The target is the sulfur carrier protein FdhD from Bacillota: MSLPEIYEKREIVTCNRGQRQSDYAFIVKETPLTVFLNDTELATLICSPGAHKELAVGFLLSEGLVRDLSDIREITFNEQDGLLWVETPCAAPETENFLRRQIASCCGKGRVAPYFINDARQLQPVQSTCRFAASRLLALIGILEEGSASFRLTGGVHSAALADHTGLLAMYEDIGRHNAVDKALGYAFLNRTATADKCLLLSGRVSSEILIKAARQGLPLVVSRSAPTLLAVDLAEQYGVALVGFARGERLSVYSHAEKIIM

The starting binder is a nanobody, numbered sequentially along its chain: QVQLVESGGGLVQPGGSLRLSCAASGFTVSSYSMTWVRQAPGKGPEWIATILKSGRTYYADSTKGRFTISRDNAKNTLYLQMTSLKPEDTALYYCARFGYKRDGRPVMDYRGPGTQVTVSS

This is the structural model for those sequences.
Amino acid sequence: MSLPEIYEKREIVTCNRGQRQSDYAFIVKETPLTVFLNDTELATLICSPGAHKELAVGFLLSEGLVRDLSDIREITFNEQDGLLWVETPCAAPETENFLRRQIASCCGKGRVAPYFINDARQLQPVQSTCRFAASRLLALIGILEEGSASFRLTGGVHSAALADHTGLLAMYEDIGRHNAVDKALGYAFLNRTATADKCLLLSGRVSSEILIKAARQGLPLVVSRSAPTLLAVDLAEQYGVALVGFARGERLSVYSHAEKIIM
Amino acid sequence: QVQLVESGGGLVQPGGSLRLSCAASGFTVSSYSMTWVRQAPGKGPEWIATILKSGRTYYADSTKGRFTISRDNAKNTLYLQMTSLKPEDTALYYCARFGYKRDGRPVMDYRGPGTQVTVSS
Repeated sequence: MSLPEIYEKREIVTCNRGQRQSDYAFIVKETPLTVFLNDTELATLICSPGAHKELAVGFLLSEGLVRDLSDIREITFNEQDGLLWVETPCAAPETENFLRRQIASCCGKGRVAPYFINDARQLQPVQSTCRFAASRLLALIGILEEGSASFRLTGGVHSAALADHTGLLAMYEDIGRHNAVDKALGYAFLNRTATADKCLLLSGRVSSEILIKAARQGLPLVVSRSAPTLLAVDLAEQYGVALVGFARGERLSVYSHAEKIIM
Repeated sequence: QVQLVESGGGLVQPGGSLRLSCAASGFTVSSYSMTWVRQAPGKGPEWIATILKSGRTYYADSTKGRFTISRDNAKNTLYLQMTSLKPEDTALYYCARFGYKRDGRPVMDYRGPGTQVTVSS
């Protein structure tokens, strides 16, 4: 069985207790994906190969540039050059508002944290009152961890998944933890998956950006094997998201809305 | 190719015990995380228990201490040992396999048709 396309085997040198050895490593690939909306370049995402439509759509959802599947007229992907175009109807005032918001969000290269946070202040708190058992979350995180062959081989990818009461619905890996989340959210959107009774599972740290991505999609619960940031915790409390970290084995920590976790 | 077939259900009085079996063909049960789910008439599916590839087990609070998930690799069979059964345990019980694509992306999982458990005097 050939190895998956998201990593490649390479000869390396190891040093172990002073002993130099020839060895092999599995090293993650990275590829640029440039996303256009109605011929306007939005961003270049450095990502793992694969699931590029899900990633682009998840990115657009997370930025509030599309909200409904009918907003997308066409998606065109040039895999060779890493270029992806999304077309939406242009005639409505709603489309103009998308473009105006898009321009504002591109100001200040990088995280643009002040703008992103100000935009999030317009979000409605997540309305879902769905509750999840702690033991189920630990089982689901265990499934996520055991399902990541690429992480076991490389140590260089993050995973994200959507789950419900029966199991994982979608799971994606990427060198970027935000990309893995966008792939999972894009999958849900493209497949018309309801989010109010789902949880977002991830392997990496929960940034304020990841929290806002989940809240914007109405997800009541975010669970990570790793730690959240303080800003992510504050936003989770504000927007009705139960935020769980350090979820592994028989232990987890609940940072917000513990009433959504059944112990 | 892949097939899961549950058995061992039936009518039992409150306080009784049953052992459900899930016979697998087309794959090795120890190579996958396996799950028991139940569904009562008119209700949504309820997760009961999971056994990971590593052998670590997790249980729903509604059945904690009463149900035990296990597997027999020689027989390629998943089990659910149920004790202290209650009328609210009445449901269709089925097992499910969680699968992966070659790069870790999700695939459609397989489940069996289920076996009925009815707890009633």

The site on FdhD joins a helix, including A139, I143 and E146, to a strand running from G167 to E173. The binder's CDR2 loop lies along the helix, while its CDR3 loop reaches across to the strand. None of these binders has been made or assayed; structures and outcomes alike are computed.

The binder's T50, in CDR2, just grazes the target's A139 and I143. Does T50F strengthen binding? No, predicted binding gets far weaker, and the starting design remains the current lead. The variant has no reliable pose, possibly because a phenyl ring cannot fit so close to the helix.

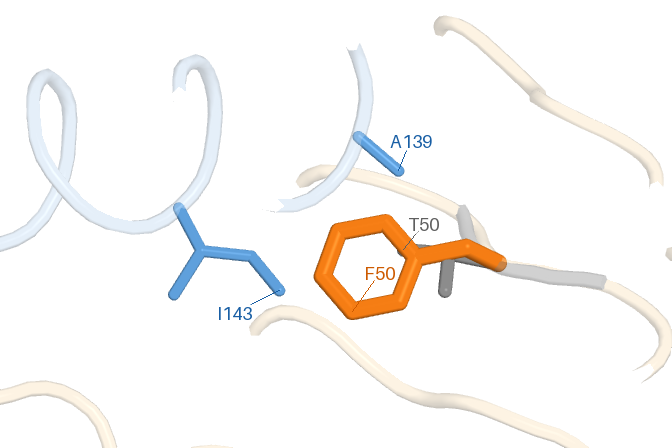
T50F laid onto the earlier pose near target A139 and I143, with the old side chain gray, the new one orange and target residues blue. Here and below, any dashes link polar atoms that lie close in one sampled model; only those that persist from model to model count as bonds in the text.

In CDR3, F98 rests on the target's I143. Is F98Y favourable or unfavourable for binding? Favourable, by prediction, and this variant becomes the current lead. Tyrosine keeps the same packing and adds a hydroxyl, though no new contact explains the gain.

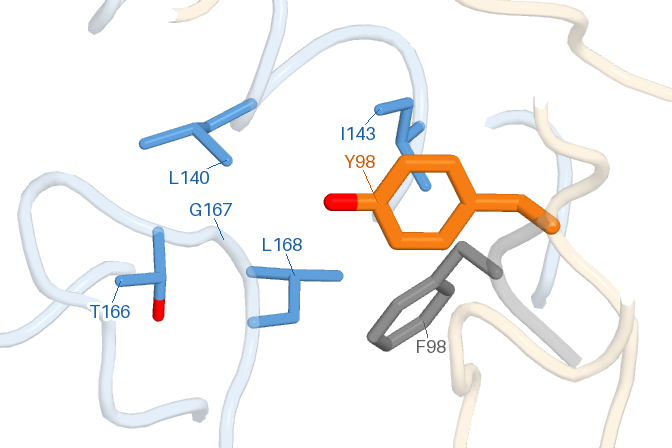
F98Y among target L140, I143, T166 and L168.

The binder's K53 packs and hydrogen-bonds with target E146, near the like-charged R152; its Y98 lies on target I143, and its R102 brushes target L3. True or false: K53N/Y98L/R102F would boost affinity? False; predicted affinity goes down, and the mutations are dropped. The pose shifts, with F102 settling against a broad target patch that includes L144, M171 and Y172. L98 still meets I143, but N53 keeps only a backbone hydrogen bond, and the binder's R105 and P106 lose strand contacts as D103 and V107 gain them. Extensive new packing need not make a better interface overall.

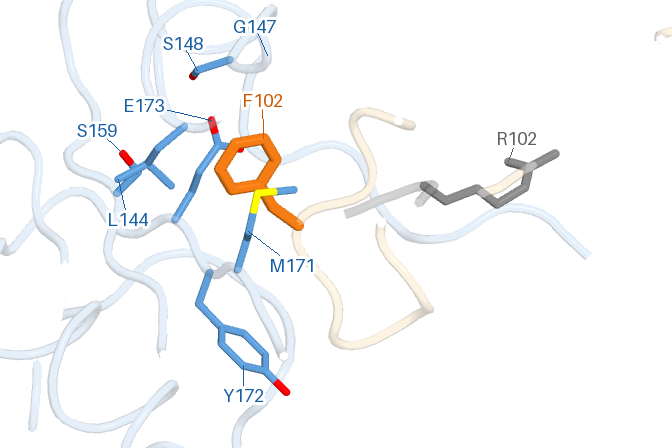
R102F, with the old binder laid onto the new pose, near target L144, M171 and Y172.

The binder's Y58 covers target L138, A139 and G249 and hydrogen-bonds to the G249 backbone, while T50 skims the helix and K53 holds target E146. Does T50L/K53Y/Y58P improve complementarity? No, modelled binding worsens greatly, and the current lead stands. No dependable pose emerges. Proline removes an aromatic contact and leucine may crowd the helix, but the blame cannot be assigned to one mutation.

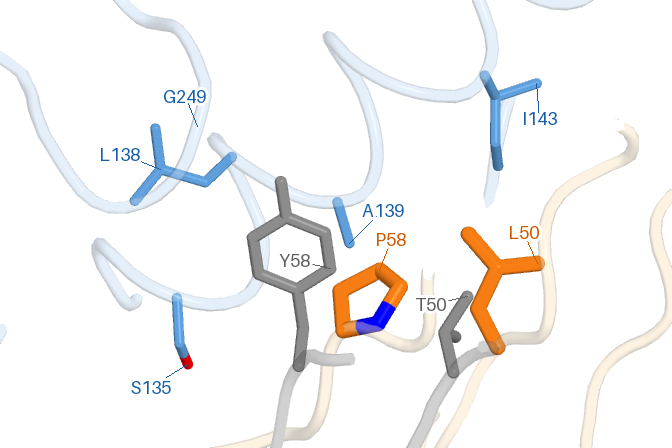
Y58P and T50L near target L138, A139, I143 and G249.

S33, in CDR1, lightly touches target I143 and E146; the binder's K53 bonds to E146, and its R102 grazes target L3. Does S33A/K53R/R102E give the target a stronger partner? No, a predicted equivalent, so it is set aside. R53 repeats the lysine's contacts, A33 and E102 stay marginal, and the binder's Y98 gains a hydrogen bond to target R136 without net benefit.

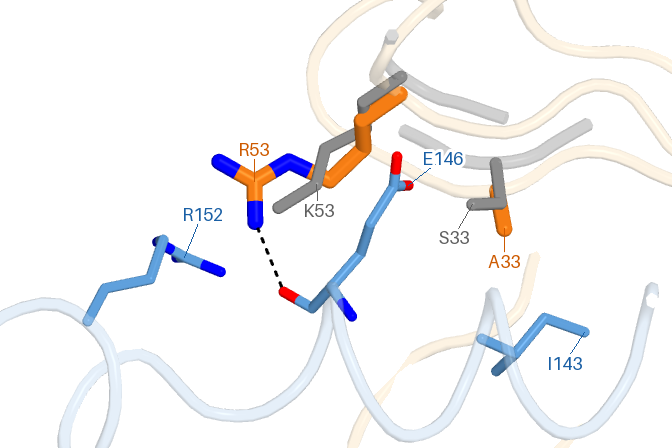
K53R and S33A beside target I143, E146 and R152.

In CDR3, Y100 packs and hydrogen-bonds with target G147, P106 sits on target L168 and M171, and M108 just reaches target T166. Is Y100H/P106I/M108Q a gain or a loss for binding? Seemingly neither; the prediction is a wash, and the current lead stays. I106 meets G147 and M171, and Q108 bonds to the T166 backbone, but H100 lets go of G147 and the binder's D103 leaves target L3. These changes may cancel.

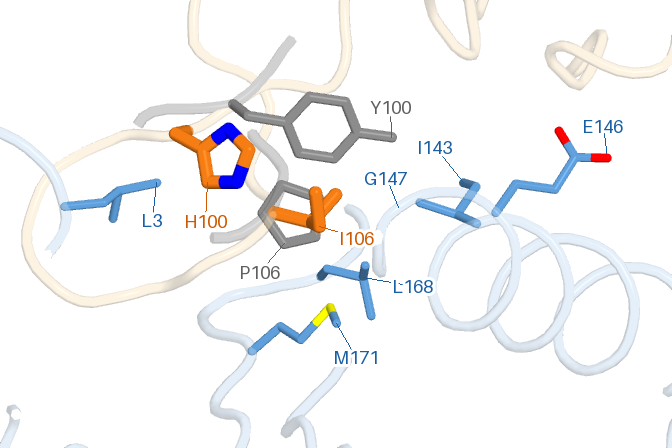
P106I and Y100H near target G147, L168 and M171.

The binder's R102 has only a glancing contact with target L3. Does R102K strengthen binding? No, computed binding stays about the same, and arginine is retained. Lysine carries the same charge and only skims target S2 and L3, so little changes at the interface.

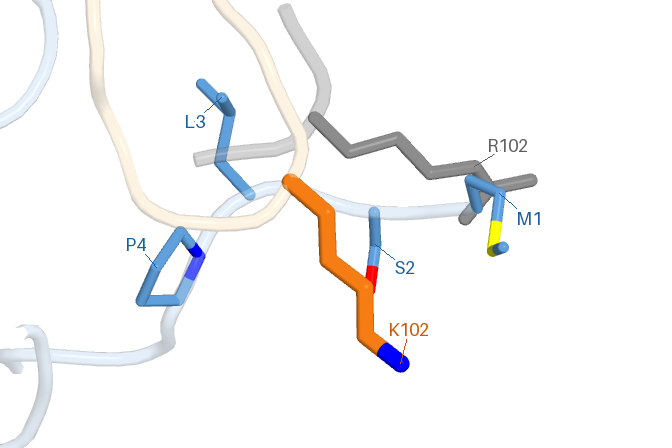
R102K beside target S2, L3 and P4.

S54, in CDR2, hydrogen-bonds to target E146 through both backbone and side chain. Is S54R favourable or unfavourable? Neither; it looks neutral in the prediction and is not kept. Arginine preserves the backbone bond and forms salt bridges with target E145 and E146, but repulsion from the target's nearby R152 may offset them.

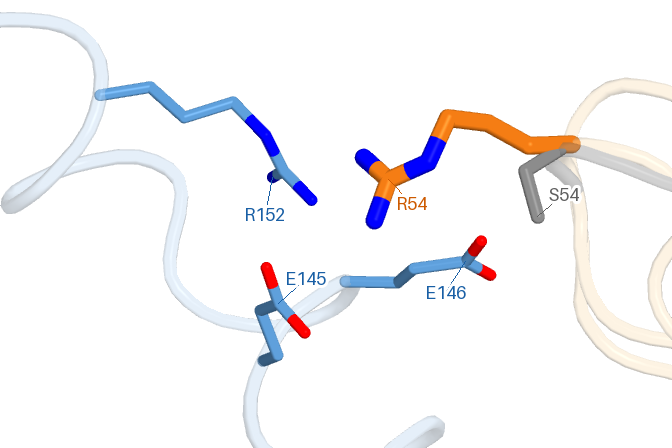
S54R with target E145, E146 and R152.

The binder's R105 lies against target M171 and Y172, hydrogen-bonding to the latter. True or false: R105I would boost affinity? True, predicted affinity goes up, and the current lead now carries F98Y/R105I. Isoleucine packs against target A170 and Y187 instead, suggesting that covering this largely nonpolar patch is worth more than the old contacts.

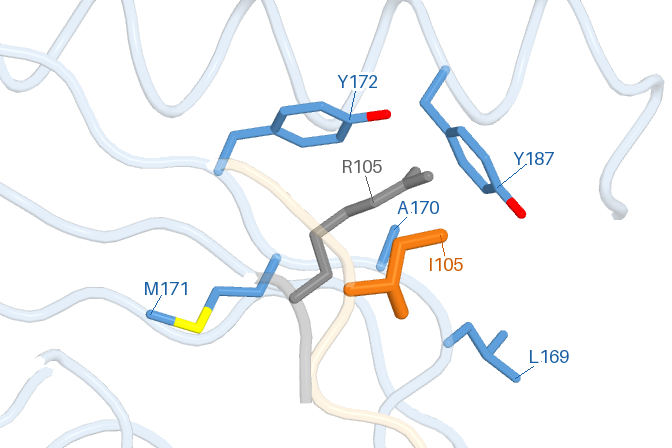
R105I among target A170, M171, Y172 and Y187.

Nearby in CDR3, V107 presses on target L168. Does V107A improve complementarity? No, modelled binding worsens, so valine stays. Alanine scarcely reaches L168, and the binder's P45, T50 and Y98 lose their packing on target T166, I143 and L168, respectively, although Y100 gains a bond to the target's G147 backbone. Valine's bulk probably helps seat the surrounding interface.

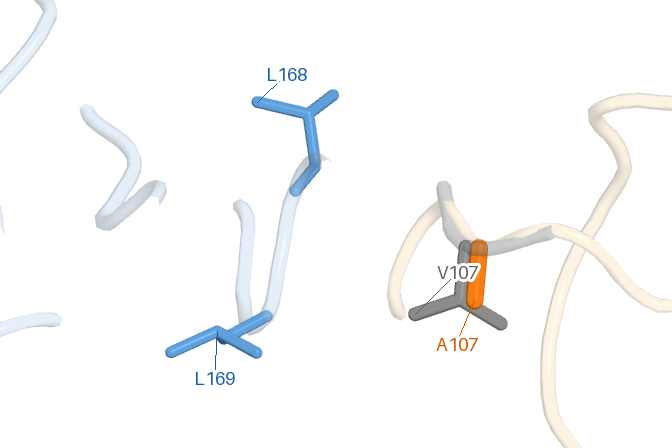
V107A beside target L168 and L169.

In the current lead, R102 forms a salt bridge with target E5, I105 covers target A170 and Y187, and P106 has no lasting contact. Does R102E/I105R/P106L give the target a stronger partner? Yes, a stronger one by prediction, and all three mutations carry forward. L106 packs against target I143, G147, L168 and M171. The restored R105 now reaches A170, Y172 and Y187 on the target, bonding to Y187 and the L169 backbone, while E102 gives up the salt bridge. Leucine's hydrophobic packing is a plausible contributor, but this variant does not isolate it.

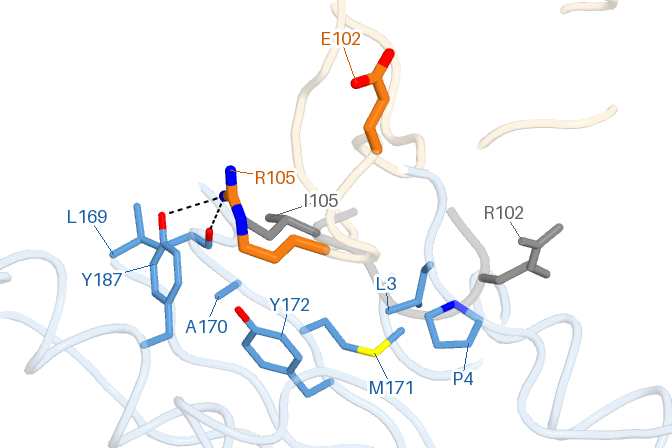
I105R and R102E with target L3, A170, Y172 and Y187.

The binder's T50 now packs against target I143. Is T50I a gain or a loss for binding? Seemingly a large loss, as computed, and threonine stays. Isoleucine still meets I143, but the binder's W47, Y100 and L106 lose packing on target S135, G147 and I143, respectively. Together with the phenylalanine and leucine variants, this suggests that the position tolerates larger, purely hydrophobic side chains poorly.

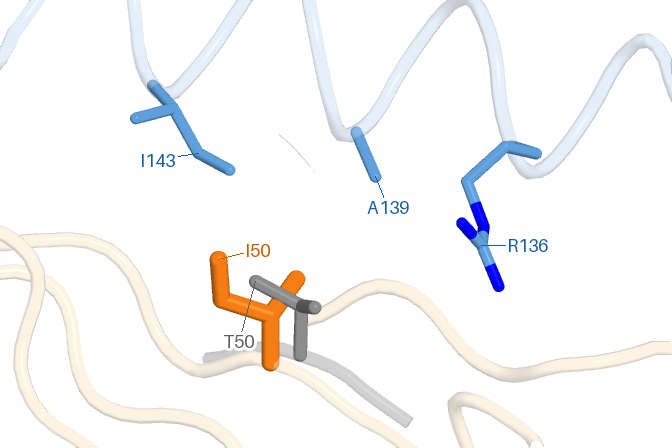
T50I near target R136, A139 and I143.

The binder's Y58, Y59 and Y100 hydrogen-bond to target G249, S135 and G147, respectively, with Y58 also packing on the helix and Y100 on target M171. Does Y58W/Y59R/Y100R strengthen binding? No, predicted binding gets weaker, and the tyrosines remain. W58 keeps its packing but loses the hydrogen bond, R59 hardly reaches S135, and the binder's R105 loses its hydrogen bonds. Gains such as a salt bridge from R100 to target E173 apparently fail to compensate.

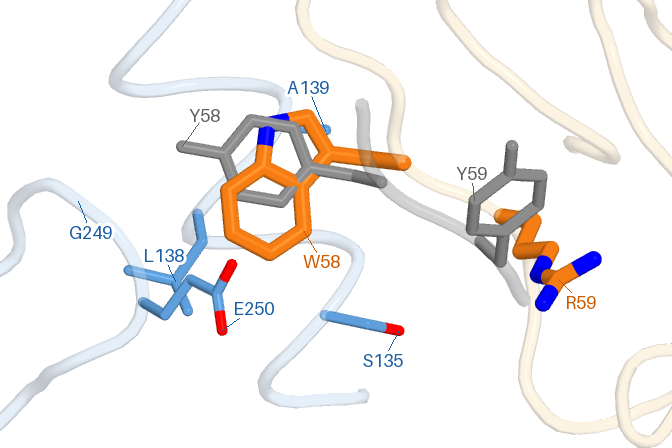
Y58W and Y59R near target S135, L138, A139 and G249.

The binder's R105 lies across target A170, Y172 and Y187, with hydrogen bonds to Y187 and the L169 backbone. Is R105Y favourable or unfavourable? Favourable in the prediction, making this variant the current lead. Tyrosine covers the same patch without those bonds, and its ring probably suits the two target tyrosines. Elsewhere, the binder's Y100 gains a hydrogen bond to target E173, while both Y100 and L106 shed some packing.

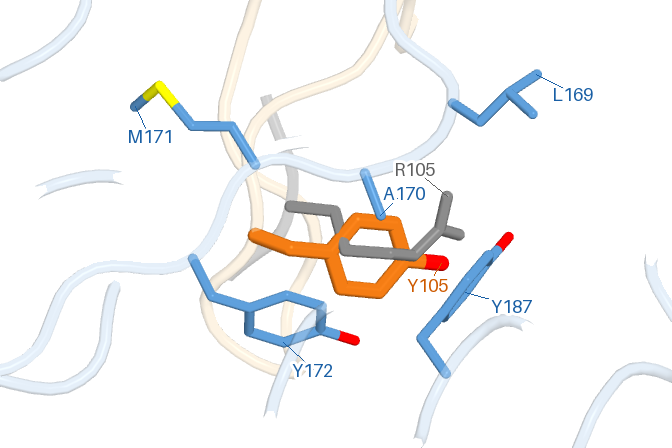
R105Y among target A170, Y172 and Y187.

The binder's E102 makes no persistent contact with the target. True or false: E102K would boost affinity? False; predicted affinity stays level, and glutamate is kept. Lysine merely brushes target L3, so charge seems to matter little here.

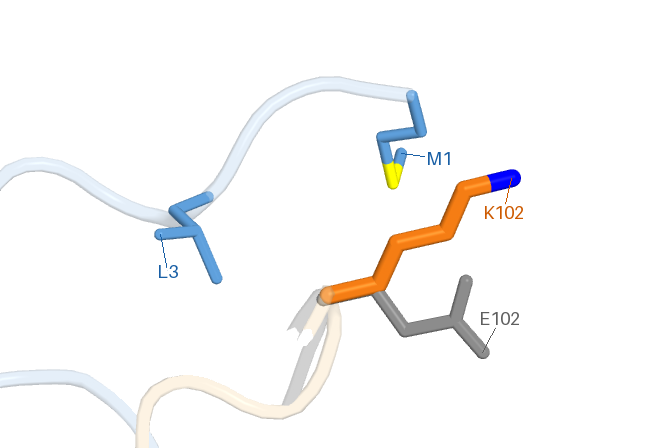
E102K near target M1 and L3.

The best design overall carries F98Y/R102E/R105Y/P106L and is predicted to bind far better than the start, with a confidently modelled interface: QVQLVESGGGLVQPGGSLRLSCAASGFTVSSYSMTWVRQAPGKGPEWIATILKSGRTYYADSTKGRFTISRDNAKNTLYLQMTSLKPEDTALYYCARYGYKEDGYLVMDYRGPGTQVTVSS

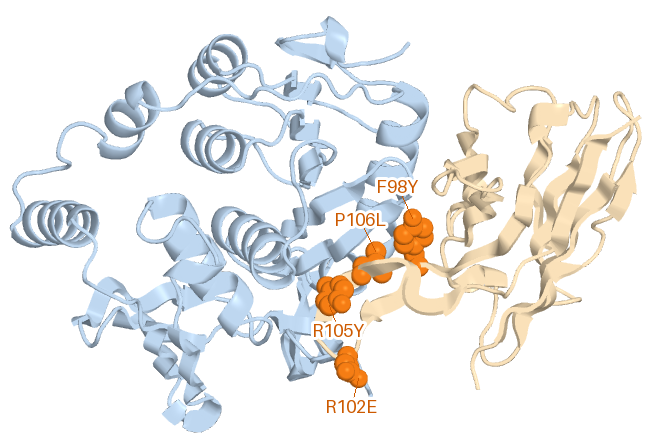
The final complex, with the target pale blue, the binder pale orange and side chains that differ from the start as orange spheres.

Along the FdhD helix, the predictions favour keeping the binder's existing fit: W47 and L52 for packing, a small threonine at 50, K53 and S54 hydrogen-bonding to target E146, and tyrosines at 58 and 59 bonding to target G249 and S135. Toward the strand, they favour aromatic and hydrophobic side chains in CDR3. These are tyrosine at 98 between target I143 and L168, tyrosine at 105 on target A170, Y172 and Y187, and valine at 107. Tyrosine at 100 and leucine at 106 fit this picture, though neither position is varied alone.

The predictions argue against a bulkier hydrophobic residue at binder position 50, shrinking V107, or replacing several interface tyrosines together. They offer little reward for adding a charge at 54 or reversing one at 102.